The target is a CD2-associated protein-like sequence from Clupeocephala: MEVLVLLDFEATMSDELTVHVGDVVKNVSKGKEEGWLEGELRGKRGMFPSNFAKEVPVYLIGDSNREPRSMRKCKFPL

The starting nanobody, numbered sequentially along its chain: EVQLVESGGGLVQPGGSLRLSCAASGRTDGTIFYGWFRQAPGKGRELVASIFPIEGSLYYPDSVEGRFTISRDNAKRMVYLQMNSLRAEDTAVYYCAALSYDSSHGLEMYWGQGTQVTVSS

Predicted starting complex, target first:
């Protein structure tokens, strides 16, 4: 899973990941705590707040009929 | 792999209109998101319009809703931002961005160089 970061977050602990608006975090999974995700960015892996990012709809190459996860009508968190 | 070039910025009076253009080139067939972002002096970059071209879904924050419109011309590989009823707080550098699959790095965000919009009397 990949997510697009929509709010800047600066890590405050060693297991956190600093992210900025426009970053794409790779290999994202649920973090150890509710409201957190864990993912990889620029060779580092760590946790960041889930409400600072939105899941990117997944499209397989050559499969335009796959329904993406919804981003319709929902506002990005701010 | 995706190159983006913005144009159309400039000086405009409050209440005026401006249309920004973004020319996309390179390997654009894997693009799943286009967006316009802005950054005012001393502030962070913020999203002001986006489109997911496959599903056609659009997003605008409350600060610009009803005033800004994102659109595309897929044949010309152009992305536009129509800005109406401009205000002083809309003064910023505006960036076009594309989220696209790259064969070497997977999903990557690509950015244009930015175009200045100044709203002043």
């Amino acid at each position: 899973m990949e997510v697009l970061v929509l709010l800047d977050f600066e890590a405050t602990m060693s297991d956190e990941l600093t992210v900025h608006v426009g970053d794409v975090v790779k290999n994202v999974s649920k973090g150890k705590e509710e409201g957190w995700l864990e993912g990889e960015l620029r060779g580092k892996r760590g946790m960041f707040p889930s409400n600072f990012a939105k899941e990117v709809p997944v499209y397989l190459i050559g499969d335009s009929n796959r329904e993406p996860r919804s981003m319709r009508k929902c506002k990005f968190p701010l | 792999e995706v190159q983006l070039v913005e144009s159309g910025g400039g000086l405009v009076q409050p209440g005026g209109s401006l249309r920004l253009s973004c020319a996309a080139s390179g390997r654009t067939d894997g693009t799943i998101f286009y967006g316009w972002f802005r950054q005012a002096p001393g502030k962070g970059r913020e999203l002001v319009a986006s489109i997911f071209p496959i599903e056609g879904s659009l997003y605008y924050p409350d600060s610009v809703e009803g005033r800004f419109t994102i659109s595309r011309d897929n044949a010309k590989r152009m992305v536009y931002l129509q800005m109406n009823s401009l205000r002083a707080e809309d003064t910023a550098v505006y960036y076009c961005a594309a989220l696209s699959y790259d064969s070497s790095h997977g999903l990557e965000m690509y950015w244009g160089q930015g175009t200045q919009v100044t709203v002043s009397s």

All structures and outcomes here are computed predictions, and none has been confirmed by experiment.

## Trial 1: S57T

S57T adds a methyl group in the binder's CDR2. The starting design has no reliable pose, so the serine has no known partners. Predicted binding is essentially unchanged. The pose stays uncertain, and the starting design remains the incumbent.

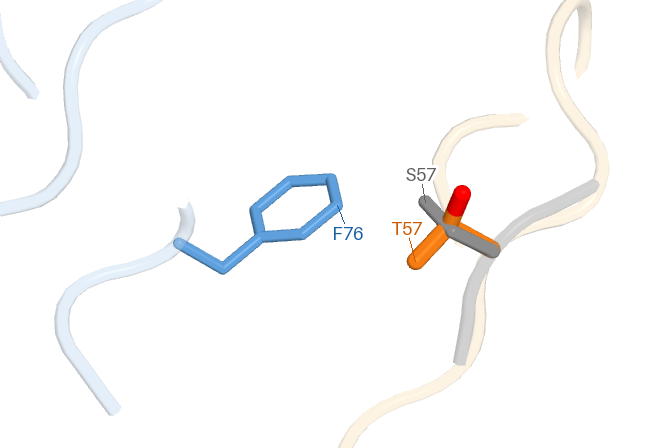
S57T near target F76, with the old binder overlaid on the new pose, the old side chain gray, the new one orange and target residues blue. These views use one predicted model apiece and draw its polar contacts as dashes; some don't hold up in repeat predictions, and the text doesn't count them.

## Trial 2: E108F

E108F trades a CDR3 carboxylate, whose contacts are likewise unknown, for an aromatic ring. It is expected neither to help nor to hurt. There is still no dependable pose to interpret, and the mutation is dropped.

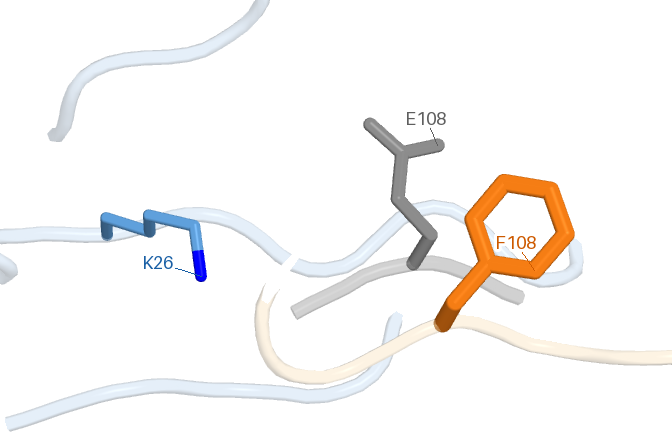
E108F beside target K26.

## Trial 3: F52W+S57T

F52W+S57T enlarges two CDR2 residues of the still unplaced binder. The pair is predicted to bind more tightly and becomes the incumbent. A pose emerges, with W52 against target P57 and M71, and T57 grazing target M71 and C74. Since S57T did nothing alone, the broad indole probably makes the difference by covering nonpolar surface, though it may need the threonine alongside.

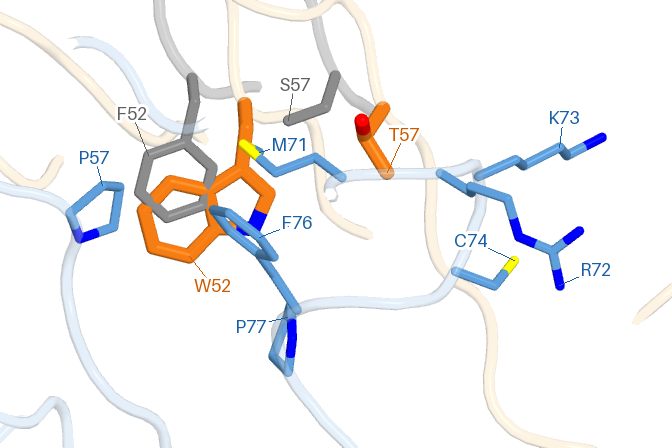
F52W+S57T among target P57, M71, C74 and their neighbors.

## Trial 4: F33P

F33P replaces a CDR1 ring that rests on target L4. Predicted binding holds level, so F33 stays. The binder shifts, bringing P33 and L107 onto target L60, while its L99 leaves target V56 and its H105 loses a backbone hydrogen bond to target K26. The gains and losses seem to cancel.

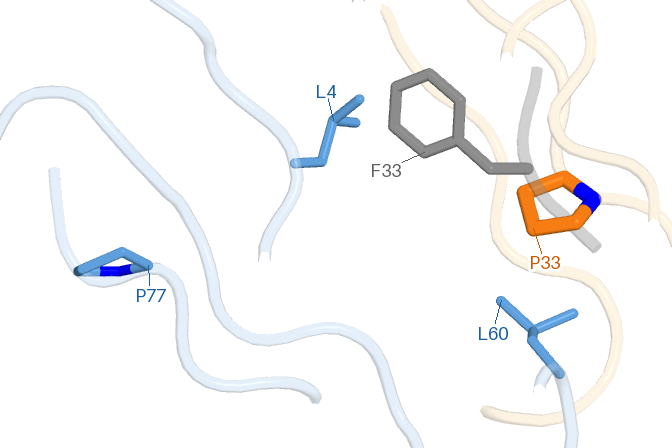
F33P with target L4, L60 and P77.

## Trial 5: P53I

P53I changes a CDR2 proline that has no consistent contact with the target. The mutation is expected to help and is kept. The isoleucine finds no steady partner either, but the pose moves: framework F37 and L47 reach target L6, and W52 meets target V56. The benefit looks indirect, perhaps because removing the proline ring lets the loop settle differently.

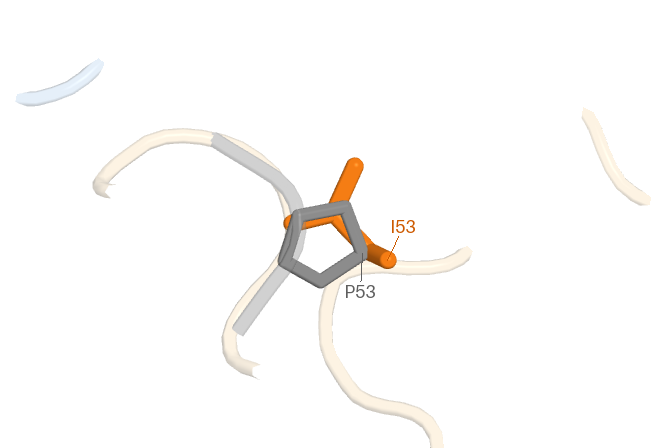
P53I, with the old binder overlaid on the new pose and no target residue close enough to show.

## Trial 6: I54H

In CDR2, I54H puts an imidazole where isoleucine lies against target Y59, P68 and S70. Predicted binding hardly moves, and the incumbent stands. Histidine retains only target Y59, and binder E55 loses its hydrogen bond and packing with that tyrosine. Those contacts appear dispensable.

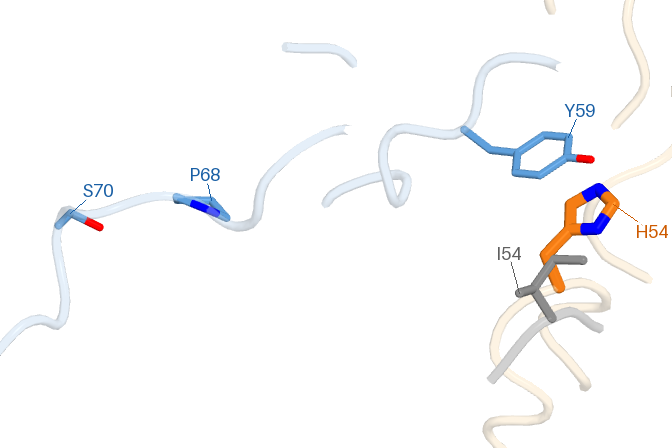
I54H facing target Y59, P68 and S70.

## Trial 7: Y101F

Y101F removes the hydroxyl from a CDR3 tyrosine that leans on target I61. This variant is predicted to bind more weakly and is set aside. The pose shifts, F101 has no lasting contact, and binder E55 loses its hydrogen bond to target Y59. That bond was expendable in trial 6, so a likelier explanation is that the hydroxyl helps position the ring.

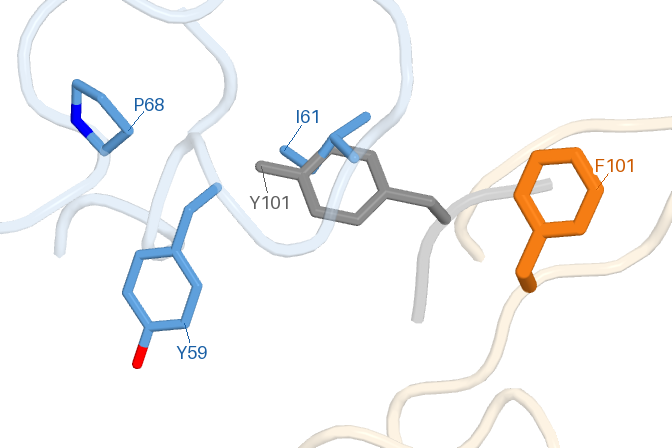
Y101F near target Y59, I61 and P68.

## Trial 8: Y101G

Y101G takes away the whole side chain that meets target I61. Predicted binding is weaker, and the tyrosine stays. Glycine makes no steady contact, and binder L107 comes off target V24 and V56. Both substitutions forfeit target I61, suggesting that tyrosine braces CDR3 in this pose.

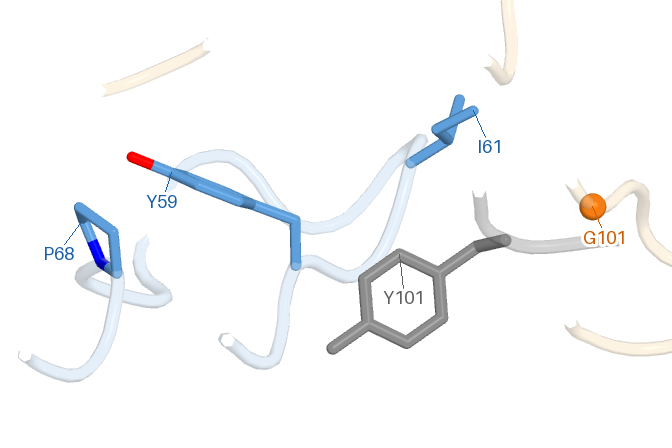
Y101G with target Y59, I61 and P68.

## Trial 9: D29L+G106A

D29L+G106A alters two peripheral residues: D29 in CDR1 brushes target E67 and P68, and G106 in CDR3 skims target K26. Together they are expected to hurt, and neither is retained. The pose moves, L29 finds no regular partner, and A106 still only skims the lysine. These faint contacts neither explain the loss nor show which mutation causes it.

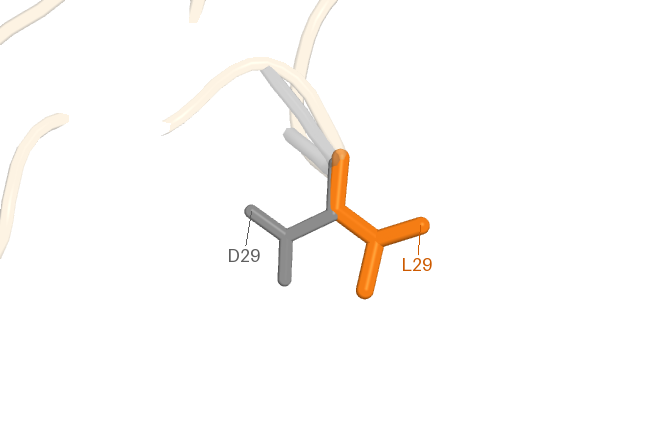
D29L, with the old binder overlaid on the new pose and no target residue within drawing range.

## Trial 10: L99W+Y101F

L99W+Y101F changes two CDR3 residues, the leucine that sits on target L4 and V56 and the tyrosine on target I61. Predicted binding is far weaker, so the incumbent holds. The binder no longer has a reliable pose. The loss exceeds that from Y101F alone, suggesting that tryptophan is too bulky for the leucine's place, at least in this combination.

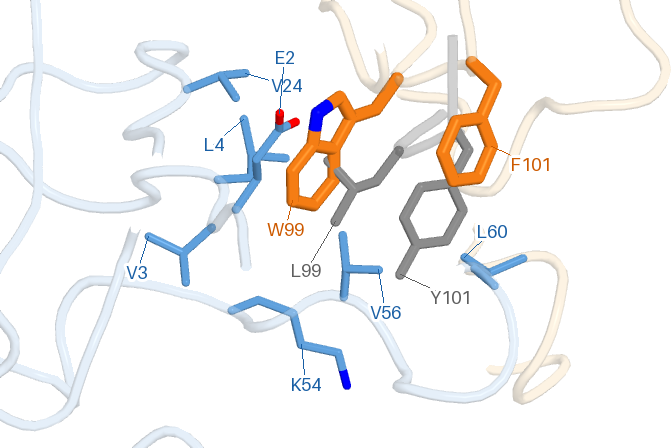
L99W+Y101F with target L4, V56 and surrounding residues.

## Trial 11: I32P

I32P places proline in CDR1, where isoleucine contacts target Y59 and P68. Predicted binding is stronger, making this the new incumbent. P32 only grazes target V56, but the binder repositions: its E108 forms a salt bridge with target K26, while its E55 leaves target Y59. Proline may restrain the loop in a shape that favors this arrangement.

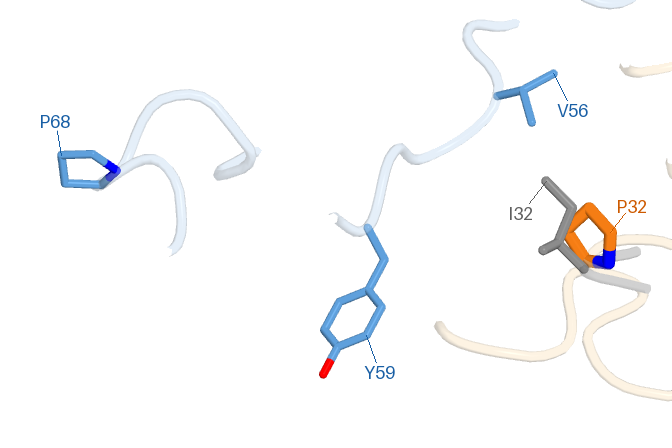
I32P near target V56, Y59 and P68.

## Trial 12: I54H

I54H returns on the new incumbent, where I54 has no persistent target contact. The design is predicted to bind about as tightly, and isoleucine is retained. In a shifted pose, H54 reaches target Y59 while framework R45 leaves target V21. The position seems to tolerate either side chain.

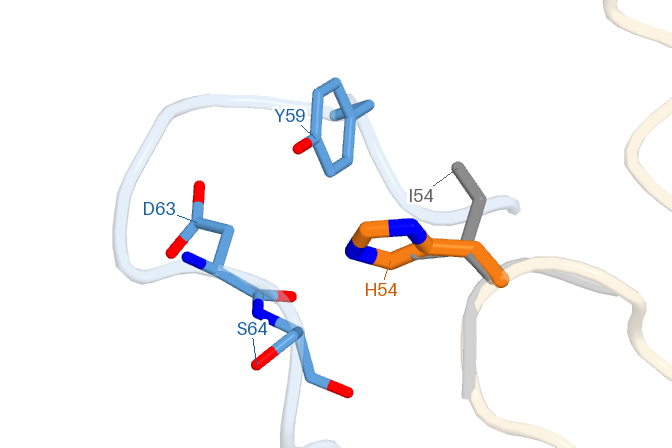
I54H near target Y59, D63 and S64, with the old binder overlaid on the new pose.

## Trial 13: Y59L+L107I

Y59L+L107I changes a CDR2 tyrosine touching target L78 and a CDR3 leucine that contacts target V24 and V56 and makes a backbone hydrogen bond to target K26. The combination is expected to help, and both mutations carry forward.

Binder L59 now nestles against target C74, F76 and L78, while I107 moves onto target E2 and keeps its backbone bond. Binder I54 gains target P57, binder L58 gains target K73, and binder E55 forms a salt bridge with target K54, although framework contacts with target L6 and V21 are lost. A closer fit of CDR2 along the target's C-terminal stretch is a plausible cause, but neither mutation is tested alone.

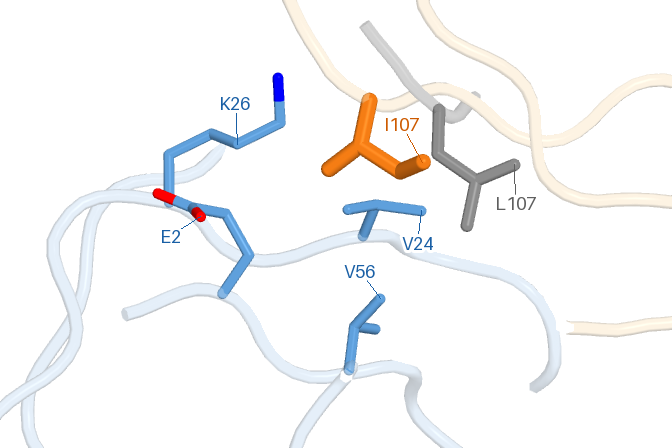
L107I with target E2, V24, K26 and V56.

## Trial 14: I53L+I107D

I53L+I107D swaps a CDR2 residue that just reaches target P68 and puts a charge on the CDR3 residue that touches target E2 and bonds to target K26. Predicted binding is much the same, and the pair is not adopted. L53 behaves like isoleucine. D107 makes backbone hydrogen bonds to both target residues but brings its negative charge close to target E2. Elsewhere, binder D62 pairs with target K75 and binder L59 leaves target L78. The new polar contacts may offset the repulsion and lost packing.

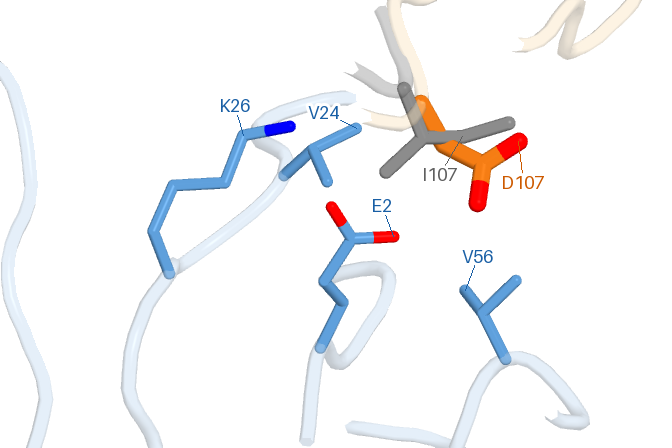
I107D beside target E2, V24, K26 and V56.

## Trial 15: P32K+E55R

P32K+E55R introduces two positive charges, replacing the CDR1 proline on target V56 and the CDR2 glutamate paired with target K54. The variant is predicted to bind far more weakly and is discarded.

K32 keeps target V56 and hydrogen bonds to the backbone of target P57, but R55 loses the salt bridge and merely brushes target P68 and S70. Binder G56 loses its backbone bond with target R72, and binder T57 and L58 lose packing on target C74 and K73. Reversing the charge near a lysine could dislodge CDR2, but losing the proline's restraint could also be responsible.

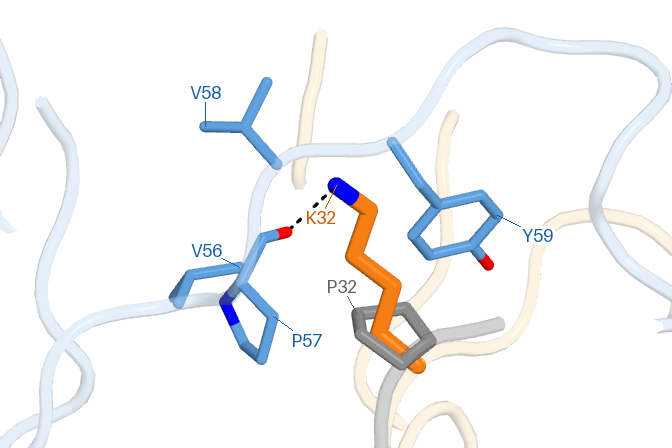
P32K alongside target V56, P57, V58 and Y59.

## Trial 16: I107W

I107W enlarges the CDR3 side chain lying on target E2, at the position whose backbone binds target K26. No real change in binding is expected, so isoleucine stays. W107 covers target V56 and Y59 and makes backbone hydrogen bonds to target E2 and K26. Among other rearrangements, binder P32 leaves target V56 and binder P61 leaves target F76. The indole appears to redistribute packing without a net gain.

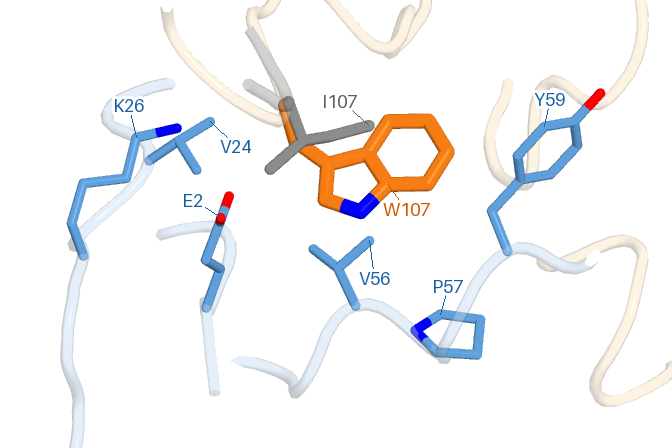
I107W with target E2, K26, V56, Y59 and nearby residues.

## What the target favors

The best design comes from trial 13 and carries I32P+F52W+P53I+S57T+Y59L+L107I: EVQLVESGGGLVQPGGSLRLSCAASGRTDGTPFYGWFRQAPGKGRELVASIWIIEGTLLYPDSVEGRFTISRDNAKRMVYLQMNSLRAEDTAVYYCAALSYDSSHGIEMYWGQGTQVTVSS

It has a confidently modelled interface and is predicted to bind far more tightly than the start.

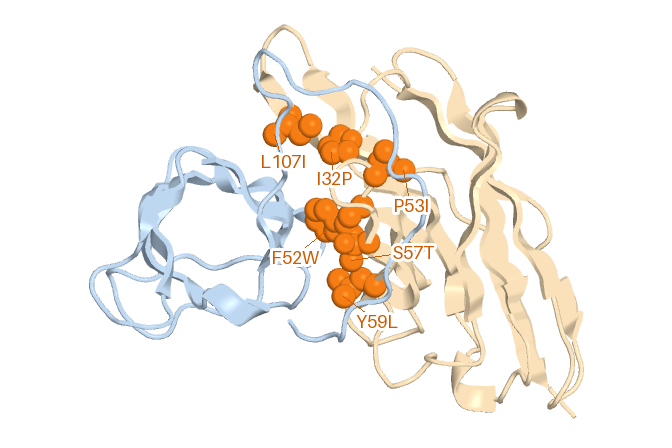
The whole complex, with the target pale blue, the binder pale orange and side chains changed from the start as orange spheres.

The predictions favor nonpolar cover over target L4, V56 and P57, supplied by the binder's P32, F33, L99, M109, I54 and a large aromatic at position 52. Along the target's C-terminal stretch, they favor backbone hydrogen bonds from binder G56 and L58 to target R72 and C74, with leucines at binder positions 58 and 59 against target M71, F76 and their neighbors.

Acidic side chains suit the target's lysines: binder E55, E65 and E108 pair with target K54, K73 and K26, respectively. Binder H105 and I107 also hold target K26 through backbone bonds, which may explain why position 107 accepts such different side chains.

Loop shape seems to matter too, favoring proline at binder position 32 and isoleucine or leucine at 53. The predictions argue against replacing binder Y101, although it was tested only in an earlier pose. They also disfavor D29L+G106A, extra bulk at binder position 99 together with Y101F, and positive charges placed jointly at binder positions 32 and 55.